# Mutating a minibinder against an IclR family transcriptional regulator

The target was an IclR family transcriptional regulator, possibly a single domain of it.

Target sequence: MAKDPDYRSNSLLRGLSILECFNDSNPEMTLSAIAEAIAVTSSAAYRFVVTLEREGYLTRKDNRYRLAPRVMDLGYRYLASLDVYDIARLPADALRNETGFTVHVSVLEGCEIIYVYRALSDRAMVSNVPIGSRLPAFSTTMGRLLLSDLPEDELDRRFADYTFAPISASAPASLEDLKPLLLKDRARGYVAHRSHLATGTVSIAAPLVSRHGHYVGAMNLSGHESQLQITPELIQRVQDVAANISEML

Starting minibinder: LPYLGGTPEARRRKAAKEQLYASKQYYKEADYLKKKDGGKHAEIYEEVMEISQKAIDALEEYLAQ

The predicted pose of the binder on its target:
Amino acid sequence: MAKDPDYRSNSLLRGLSILECFNDSNPEMTLSAIAEAIAVTSSAAYRFVVTLEREGYLTRKDNRYRLAPRVMDLGYRYLASLDVYDIARLPADALRNETGFTVHVSVLEGCEIIYVYRALSDRAMVSNVPIGSRLPAFSTTMGRLLLSDLPEDELDRRFADYTFAPISASAPASLEDLKPLLLKDRARGYVAHRSHLATGTVSIAAPLVSRHGHYVGAMNLSGHESQLQITPELIQRVQDVAANISEML
Amino acid sequence: LPYLGGTPEARRRKAAKEQLYASKQYYKEADYLKKKDGGKHAEIYEEVMEISQKAIDALEEYLAQ
């Protein structure tokens, strides 16, 4: 049903698209700018914008609109429903305190990871990824682990029309090249390497596993290569913390 | 509800048996794909086989006790 265009509400889609127009580069928009962004007339956009304002999702000042704080409620409702988020927070903080490095927790959606928690270190030199941010799963240690749990037919479906951005010479450029790496990641049970996206960042990721044996999230330890040395002992420590979290899932 | 049956030792042995099975499957799959792939990713598949064989050996030793 969700993939049948005849069953989709264009009005709902347009309302959601308006909310998605706002970001750190464009925190305020006029009606005409919003209309242009969603490819409709200002008259057509007006009824959606007024509705969103009345429902508390947009605020208006001096003929400019902004996201309203009520938008945070939707994000929080999502996080509050995640066992991974609820259970992993304190162990992630403890690992950050123990090691002095940033710890992230993420979940998989489509071909991307979503960061759902971050225990930030004083040493956070290269990462500015806020909670709720998305990254290409194939390009991160956590994303590689999460993808490694998917059966082949699911990988084929998710990546059918996917474009692998050429982010580095060592990054996989196709699903055909990614699949052998995912089998290795799954067999090893962790991923540890330099970030393909953030130059100089290294990380160690371990899976958060449900009682049914499925990867429902991932946790990493992250820092600059001049400070974080990947050792078997550190890998084992990250895996142990992830396993302790997993026992509570 | 994380620990619904058996002693801790029995649970560890069950988990080890499951991991042994999985490791054998990773080895077989890598061997198959290496041949099917015409050798294109042979080094990666050989690494998977090595990782899996080490796990198999360790788990069989544990379970033999």

All structures and changes in binding described here were computed, not measured.

## Variant 1: K28N+H41N+I51R

For binding to the target, K28N+H41N+I51R was predicted to be very harmful, and the starting design remained the running best. The variant could not be placed reliably on the target.

In the starting binder, His41 in the loop between the two helices lay against the target's Glu176 and Pro180 and hydrogen-bonded to Asp177. Ile51 in helix 2 rested on the target's Ala187 and Arg188, while Lys28 in helix 1 made no lasting contact. An arginine at 51 may have been repelled by Arg188, but the loss could not be assigned to one mutation.

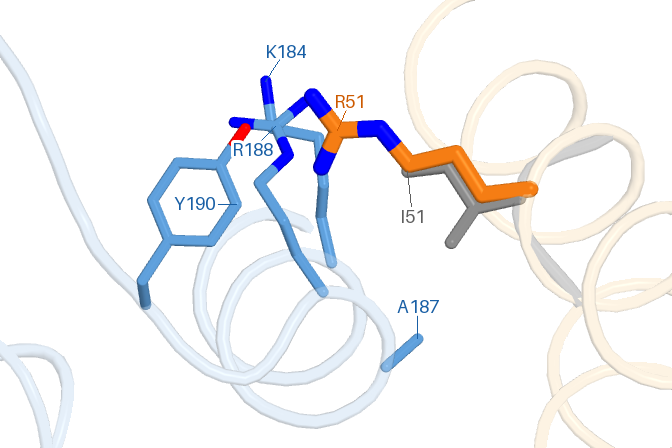
I51R laid onto the earlier design's pose near target Lys184, Ala187, Arg188 and Tyr190, with the old side chain gray, the new one orange and target residues blue. Dashes in these pictures mark polar contacts in a single prediction; the discussion ignores those that don't recur across predictions.

## Variant 2: E29K

With E29K installed, the design was predicted to be a far superior binder, and it became the running best.

In helix 1, both the old Glu29 and the new Lys29 leaned on the target's Leu183, so the main difference was charge. The target's acidic Glu152 lay nearby and plausibly favored a positive neighbor, although this model showed no steady salt bridge between them. The gain came even though the binder's Glu47 lost its salt bridge to the target's Arg188.

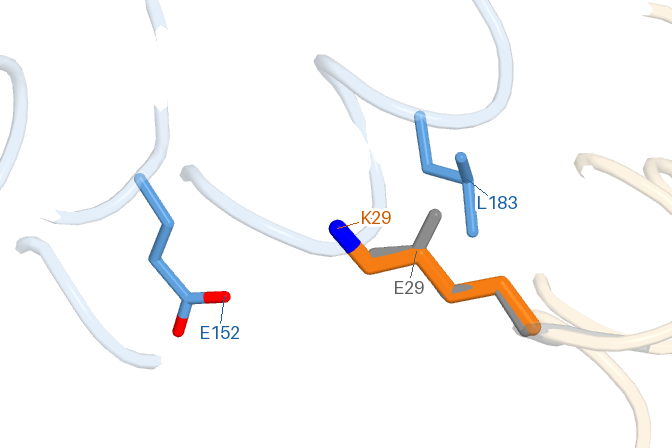
E29K with target Glu152 and Leu183.

## Variant 3: H41F

The binder with H41F was expected to bind less avidly than the running best, so the loop kept His41.

Phenylalanine still covered the target's Glu176 and Pro180 and also pressed against Asp177, but it could not replace the histidine's hydrogen bond to that aspartate. A nonpolar ring beside two carboxylates was probably a poorer match than a ring able to donate a hydrogen bond.

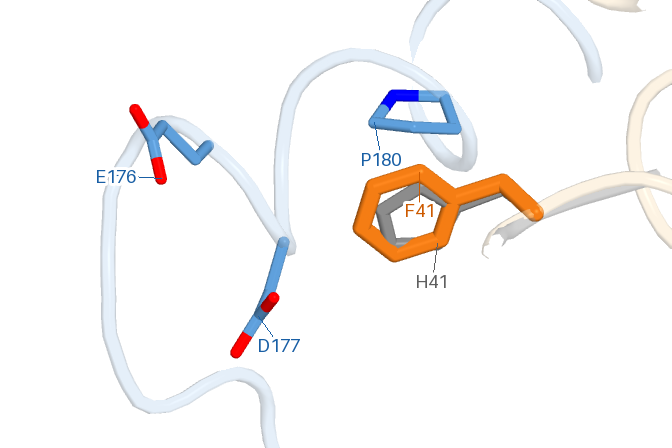
H41F with target Glu176, Asp177 and Pro180.

## Variant 4: A30V+I44L+E47A

When A30V+I44L+E47A was introduced into the running best, predicted binding declined sharply, and the variant was dropped. No dependable bound arrangement emerged.

In helix 2, Ile44 had sat on the target's Pro180 and Leu181, and Glu47 had lain along Lys184 and formed a salt bridge with it. Ala30 in helix 1 had only grazed the target's Leu183. Alanine at 47 could not supply the charge pair, and the other two mutations reshaped nonpolar side chains, so any of the three could have contributed.

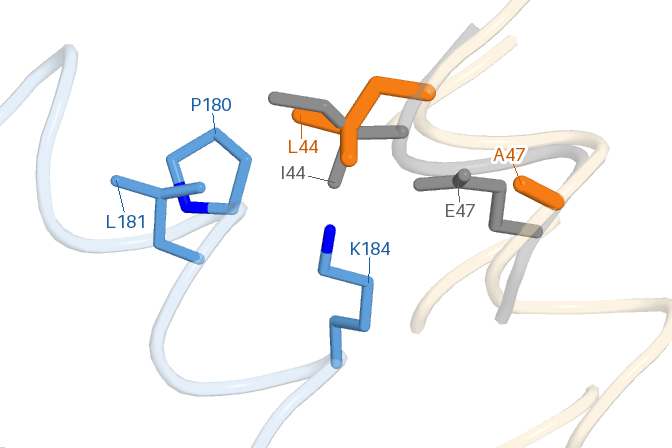
I44L and E47A laid onto the earlier design's pose, with target Pro180, Leu181 and Lys184.

## Variant 5: L33F+I51Y+S52A

For target binding, L33F+I51Y+S52A was computed to be strongly detrimental and was not kept.

In helix 1, Leu33 had brushed the target's Leu183, whereas Phe33 brushed Glu152. In helix 2, Ile51 of the running best touched the target's Lys184, Ala187 and Arg188, and Tyr51 retained only the last two. Ala52 gave up the serine's faint contact with Ala187. The two aromatic rings thus brought bulk without more extensive packing, though their effects could not be separated from that of S52A.

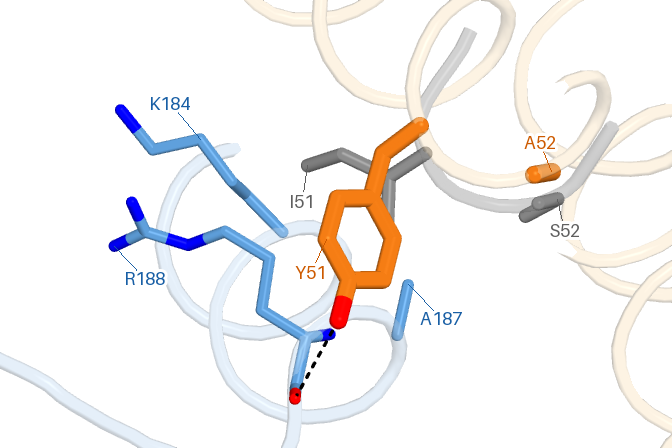
I51Y and S52A with target Lys184, Ala187 and Arg188.

## Variant 6: Y26H

With Y26H installed, the design was modelled as a far inferior binder, and Tyr26 stayed. The variant's position on the target was uncertain.

Tyr26 in helix 1 had rested against the target's Arg186 and Ala187 while hydrogen-bonding to Arg186. Histidine is also aromatic and polar, but it is shorter and offers less nonpolar surface. The result suggested that the site needed the reach of tyrosine, with its broad ring and terminal hydroxyl.

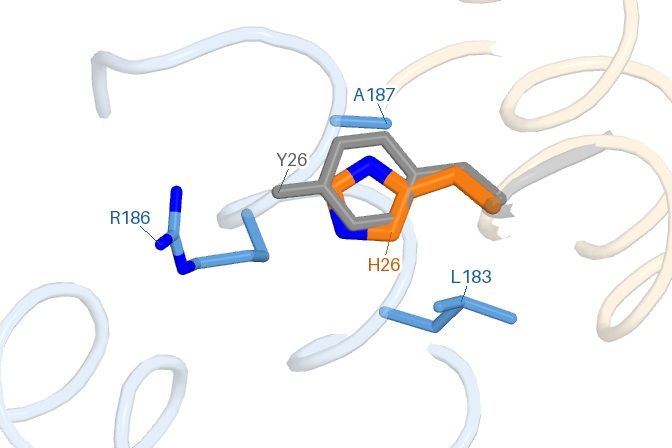
Y26H laid onto the earlier design's pose, with target Leu183, Arg186 and Ala187.

## Variant 7: L1I+P2K+Y26N

The binder with L1I+P2K+Y26N was expected to bind much less avidly than the running best and was set aside. It too lacked a trustworthy pose.

Leu1 and Pro2, in the binder's N-terminal loop, had made no regular contact with the target. Y26N was the likeliest cause, since asparagine can form hydrogen bonds but has neither the ring nor the length with which Tyr26 met the target's Arg186 and Ala187. This agreed with Y26H, though the terminal mutations were not tested separately.

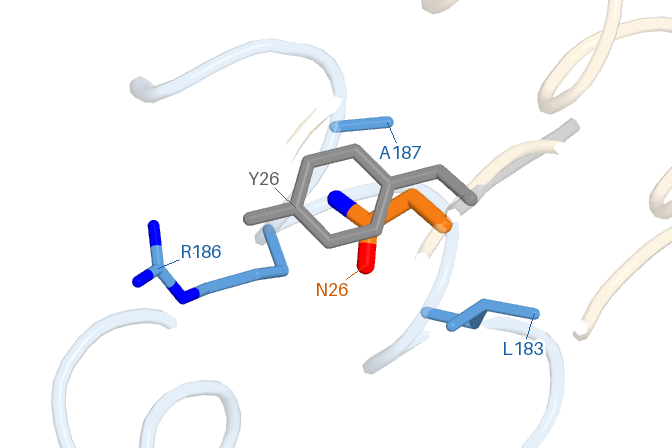
Y26N with target Leu183, Arg186 and Ala187.

## Variant 8: L33I

When L33I was introduced, predicted binding fell steeply, and the running best kept Leu33.

The leucine in helix 1 had only just reached the target's Leu183, and isoleucine made no consistent target contact. So small a change in contacts did not explain so large a drop. Isoleucine branches closer to the backbone, which may have disturbed the helix or the binder's internal packing.

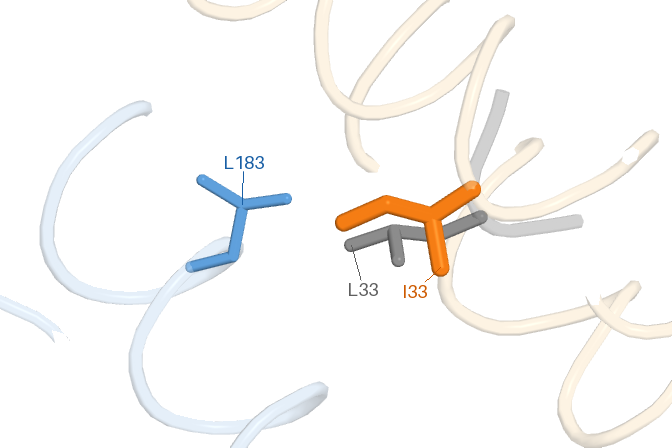
L33I with target Leu183.

## Variant 9: A30K

For binding to the target, A30K was predicted to be highly damaging and was discarded. The model found no convincing way to dock it.

Ala30 in helix 1 had made glancing contact with the target's Leu183. A long, charged lysine there would face a nonpolar patch flanked by the target's own Lys179 and Lys184. Crowding was a reasonable inference, and it would also fit the earlier variant containing Val30. Charge repulsion may have added to it here.

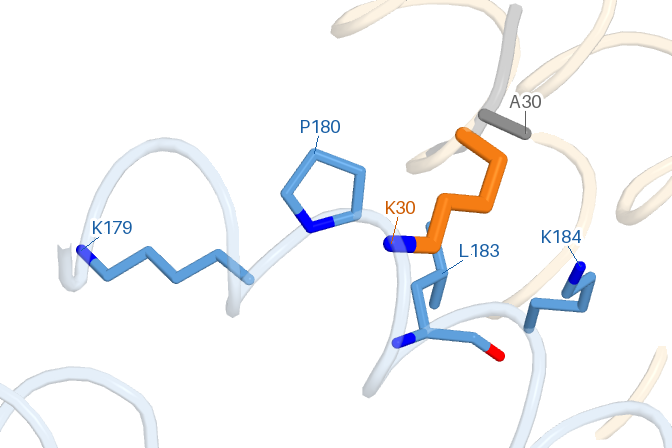
A30K laid onto the earlier design's pose, with target Lys179, Pro180, Leu183 and Lys184.

## Variant 10: Q19R+D37E+K54E

With Q19R+D37E+K54E installed, the design was predicted to be a superior binder. It became the running best, carrying these mutations along with E29K.

Asp37 in helix 1 had placed its negative charge close to the target's Glu176. Glu37 had the same charge but no longer stayed near the target, which may have eased repulsion. Positions 19 in helix 1 and 54 in helix 2 had no persistent target contact before or after. They could have acted through helix stability or longer-range electrostatics, so D37E could not be given sole credit.

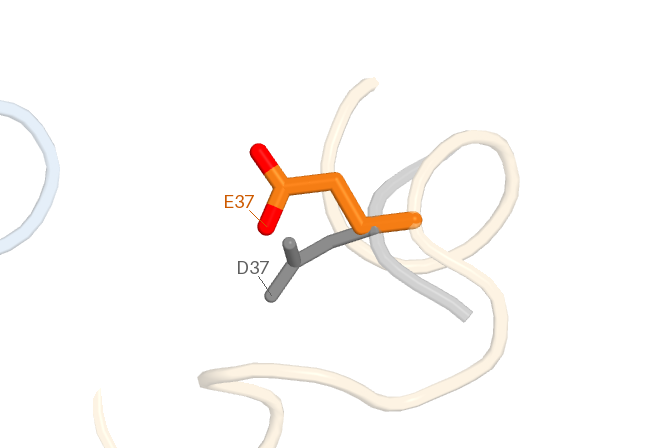
D37E, with no target residue close enough to be drawn.

## Variant 11: S52I

The binder with S52I was expected to bind far less avidly than the running best, so helix 2 retained Ser52.

Like serine, isoleucine only skimmed the target's Ala187, but neighboring contacts shifted. The binder's Tyr26 lost its hydrogen bond to the target's Arg186 and instead lay against Leu183, hydrogen-bonding to its backbone. The binder's Ile51 also lost touch with Lys184. The bulkier side chain appeared to unsettle two useful residues while adding little itself.

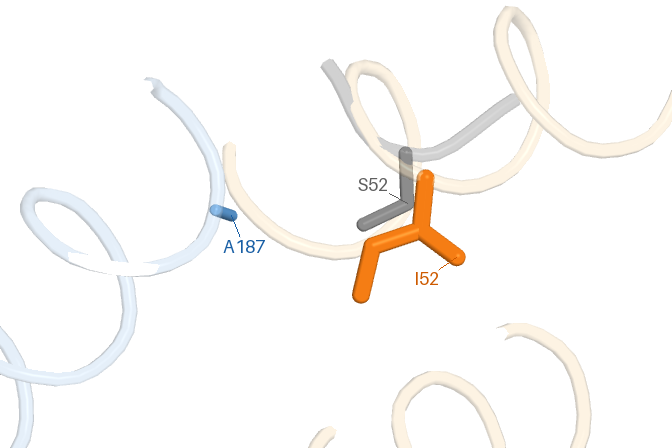
S52I with target Ala187.

## Variant 12: K40R+V48W+I51G

When K40R+V48W+I51G was introduced into the running best, computed binding dropped severely, and none of the mutations was carried forward. The bound geometry was unresolved.

Lys40 in the loop had formed a salt bridge with the target's Glu176. In helix 2, Val48 had nestled against the target's Leu183 and Lys184, and Ile51 against Lys184, Ala187 and Arg188. Arginine preserved the charge at 40, but tryptophan was probably too large for the valine's place, and glycine removed a packing side chain and tends to weaken helices. Their individual shares remained unknown.

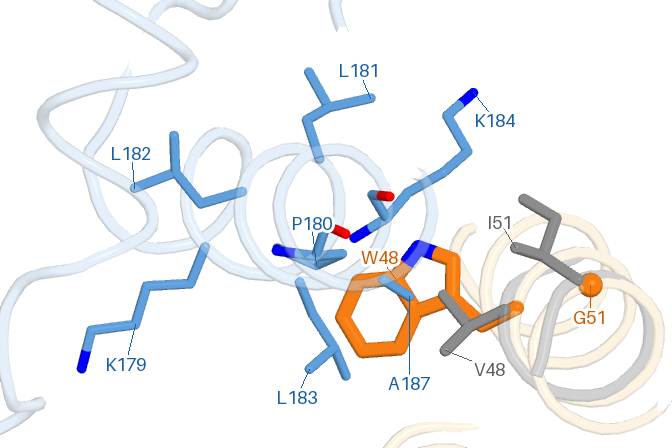
V48W and I51G laid onto the earlier design's pose, with target residues Lys179 through Lys184 and Ala187.

## Variant 13: Y26H+A30P+V48I

For target binding, Y26H+A30P+V48I was modelled as very harmful and was not adopted. No well-defined complex was obtained.

Y26H again removed the tyrosine that engaged the target's Arg186 and Ala187, a mutation already costly alone. Proline at 30, where alanine had lightly met the target's Leu183, would be expected to distort helix 1. With both liabilities present, the variant said little about whether isoleucine could replace Val48 against the target's Leu183 and Lys184.

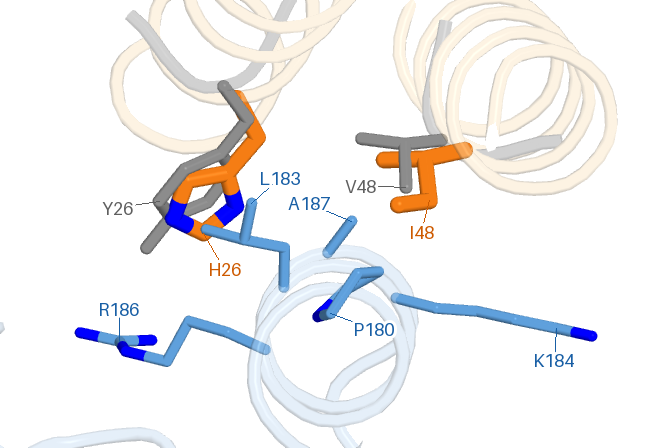
Y26H and V48I with target Pro180, Leu183, Lys184, Arg186 and Ala187.

## Variant 14: Y45K+E47R+V48F

With Y45K+E47R+V48F installed, the design was predicted to be a much poorer binder, and the running best stood. Its placement on the target was again unreliable.

All three mutations lay on the binding face of helix 2. Tyr45 had covered the target's Pro180 and Leu183, Glu47 had paired with Lys184, and Val48 had fitted against Leu183 and Lys184. The variant put a charge over the nonpolar patch, swapped a complementary charge for a like one, and greatly enlarged the valine. Each was a plausible cause.

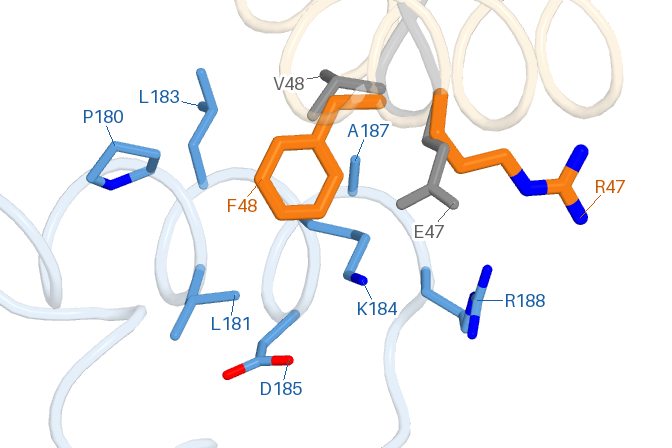
V48F and E47R laid onto the earlier design's pose, with target Pro180, Leu181, Leu183, Lys184, Asp185, Ala187 and Arg188.

## Variant 15: Y45A

The binder with Y45A was expected to bind much less avidly than the running best, which kept Tyr45.

Alanine no longer reached the target's Pro180 and Leu183. The binder's Leu33 gained contact with Pro180, but its Lys40 lost the salt bridge to Glu176 and its Glu47 stopped packing along Lys184. The tyrosine ring therefore seemed both to cover the nonpolar patch and to hold the binder where other contacts could form.

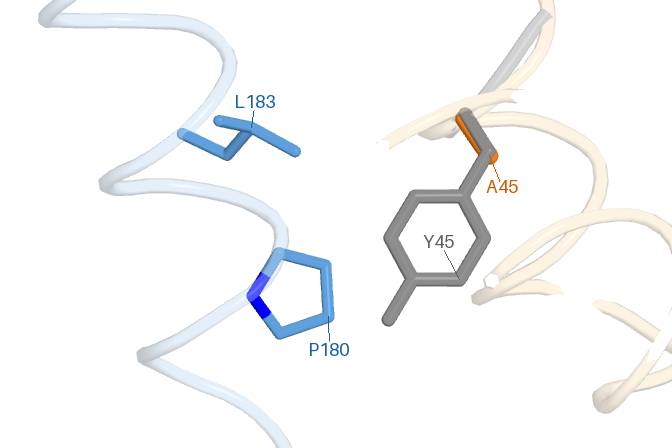
Y45A with target Pro180 and Leu183.

## Variant 16: E47I

When E47I was introduced, predicted binding declined greatly, and Glu47 was retained.

Isoleucine in helix 2 still lay against the target's Lys184 but could not form the salt bridge. The binder's His41 also lost its packing on Glu176, and its Ile51 that on Lys184. Nonpolar contact alone was apparently insufficient at 47, consistent with the variants containing Ala47 and Arg47, which also lacked the negative charge.

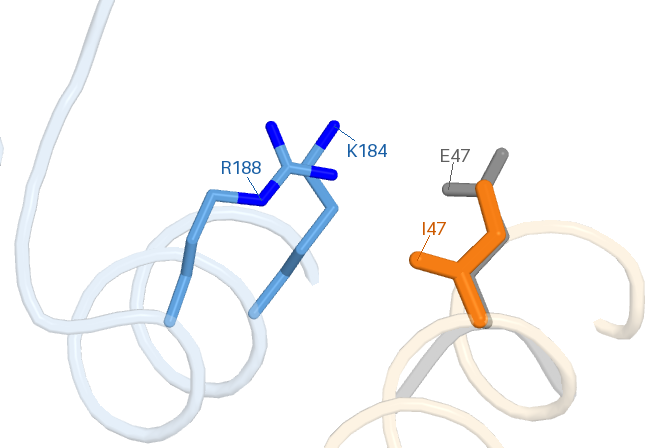
E47I with target Lys184 and Arg188.

## Variant 17: K29Y+Y45F+I51A

For binding to the target, K29Y+Y45F+I51A was computed to be strongly harmful, and the running best was unchanged.

In the running best, Lys29 now showed a salt bridge to the target's Glu152. Tyr29 replaced this with a hydrogen bond and stayed against Leu183. Phe45 preserved the contacts with the target's Pro180 and Leu183, whereas Ala51 left Lys184 and Ala187 and scarcely reached Arg188. Elsewhere, the binder's Glu47 regained a salt bridge to Arg188, and its His41 lost packing on Glu176. The changes at 29 and 51 looked costliest, though neither was isolated.

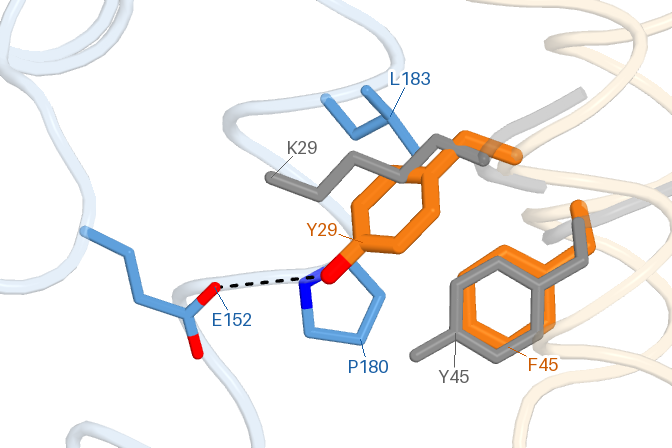
Y45F and K29Y with target Glu152, Pro180 and Leu183.

## The final design

The best design overall was variant 10, which differed from the start by Q19R+E29K+D37E+K54E. Its interface was modelled with confidence, and it was predicted to bind far better than the starting design.

Final sequence: LPYLGGTPEARRRKAAKERLYASKQYYKKADYLKKKEGGKHAEIYEEVMEISQEAIDALEEYLAQ

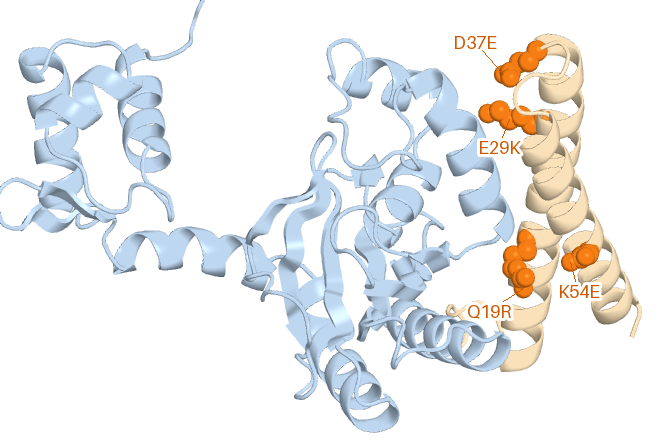
The whole final complex, with the target pale blue, the binder pale orange and side chains that differ from the start shown as orange spheres.

## What the predictions favored

The predictions favored a binder that covered the target's helical surface from Glu176 to Arg188 and reached across to Glu152. At the center, the binder's Ile44, Tyr45 and Val48 supplied nonpolar packing over the target's Pro180, Leu181, Leu183 and Lys184, and Ile51 extended it to Ala187 and Arg188. A large ring at 45 had direct support. The preference for medium aliphatic side chains at 44, 48 and 51 was less certain, because those positions changed only in combinations.

Around this core, the models favored complementary polar groups. The binder's Tyr26 provided a long aromatic side chain that hydrogen-bonded to the target's Arg186, and His41 a polar ring that hydrogen-bonded to Asp177. Salt bridges joined the binder's Lys29 to Glu152, Lys40 to Glu176, and Glu47 to Lys184. Switching position 29 from negative to positive was the only single mutation to improve predicted binding, and keeping acidic side chains away from the target's Glu176 may also have helped.

The predictions disfavored shortening the binder's Tyr26 or Tyr45, and replacing His41 or Glu47 with nonpolar residues that kept packing but lost a polar interaction. They also disfavored enlarging Ala30 or Ser52, or exchanging Leu33 for isoleucine, even though these residues hardly met the target.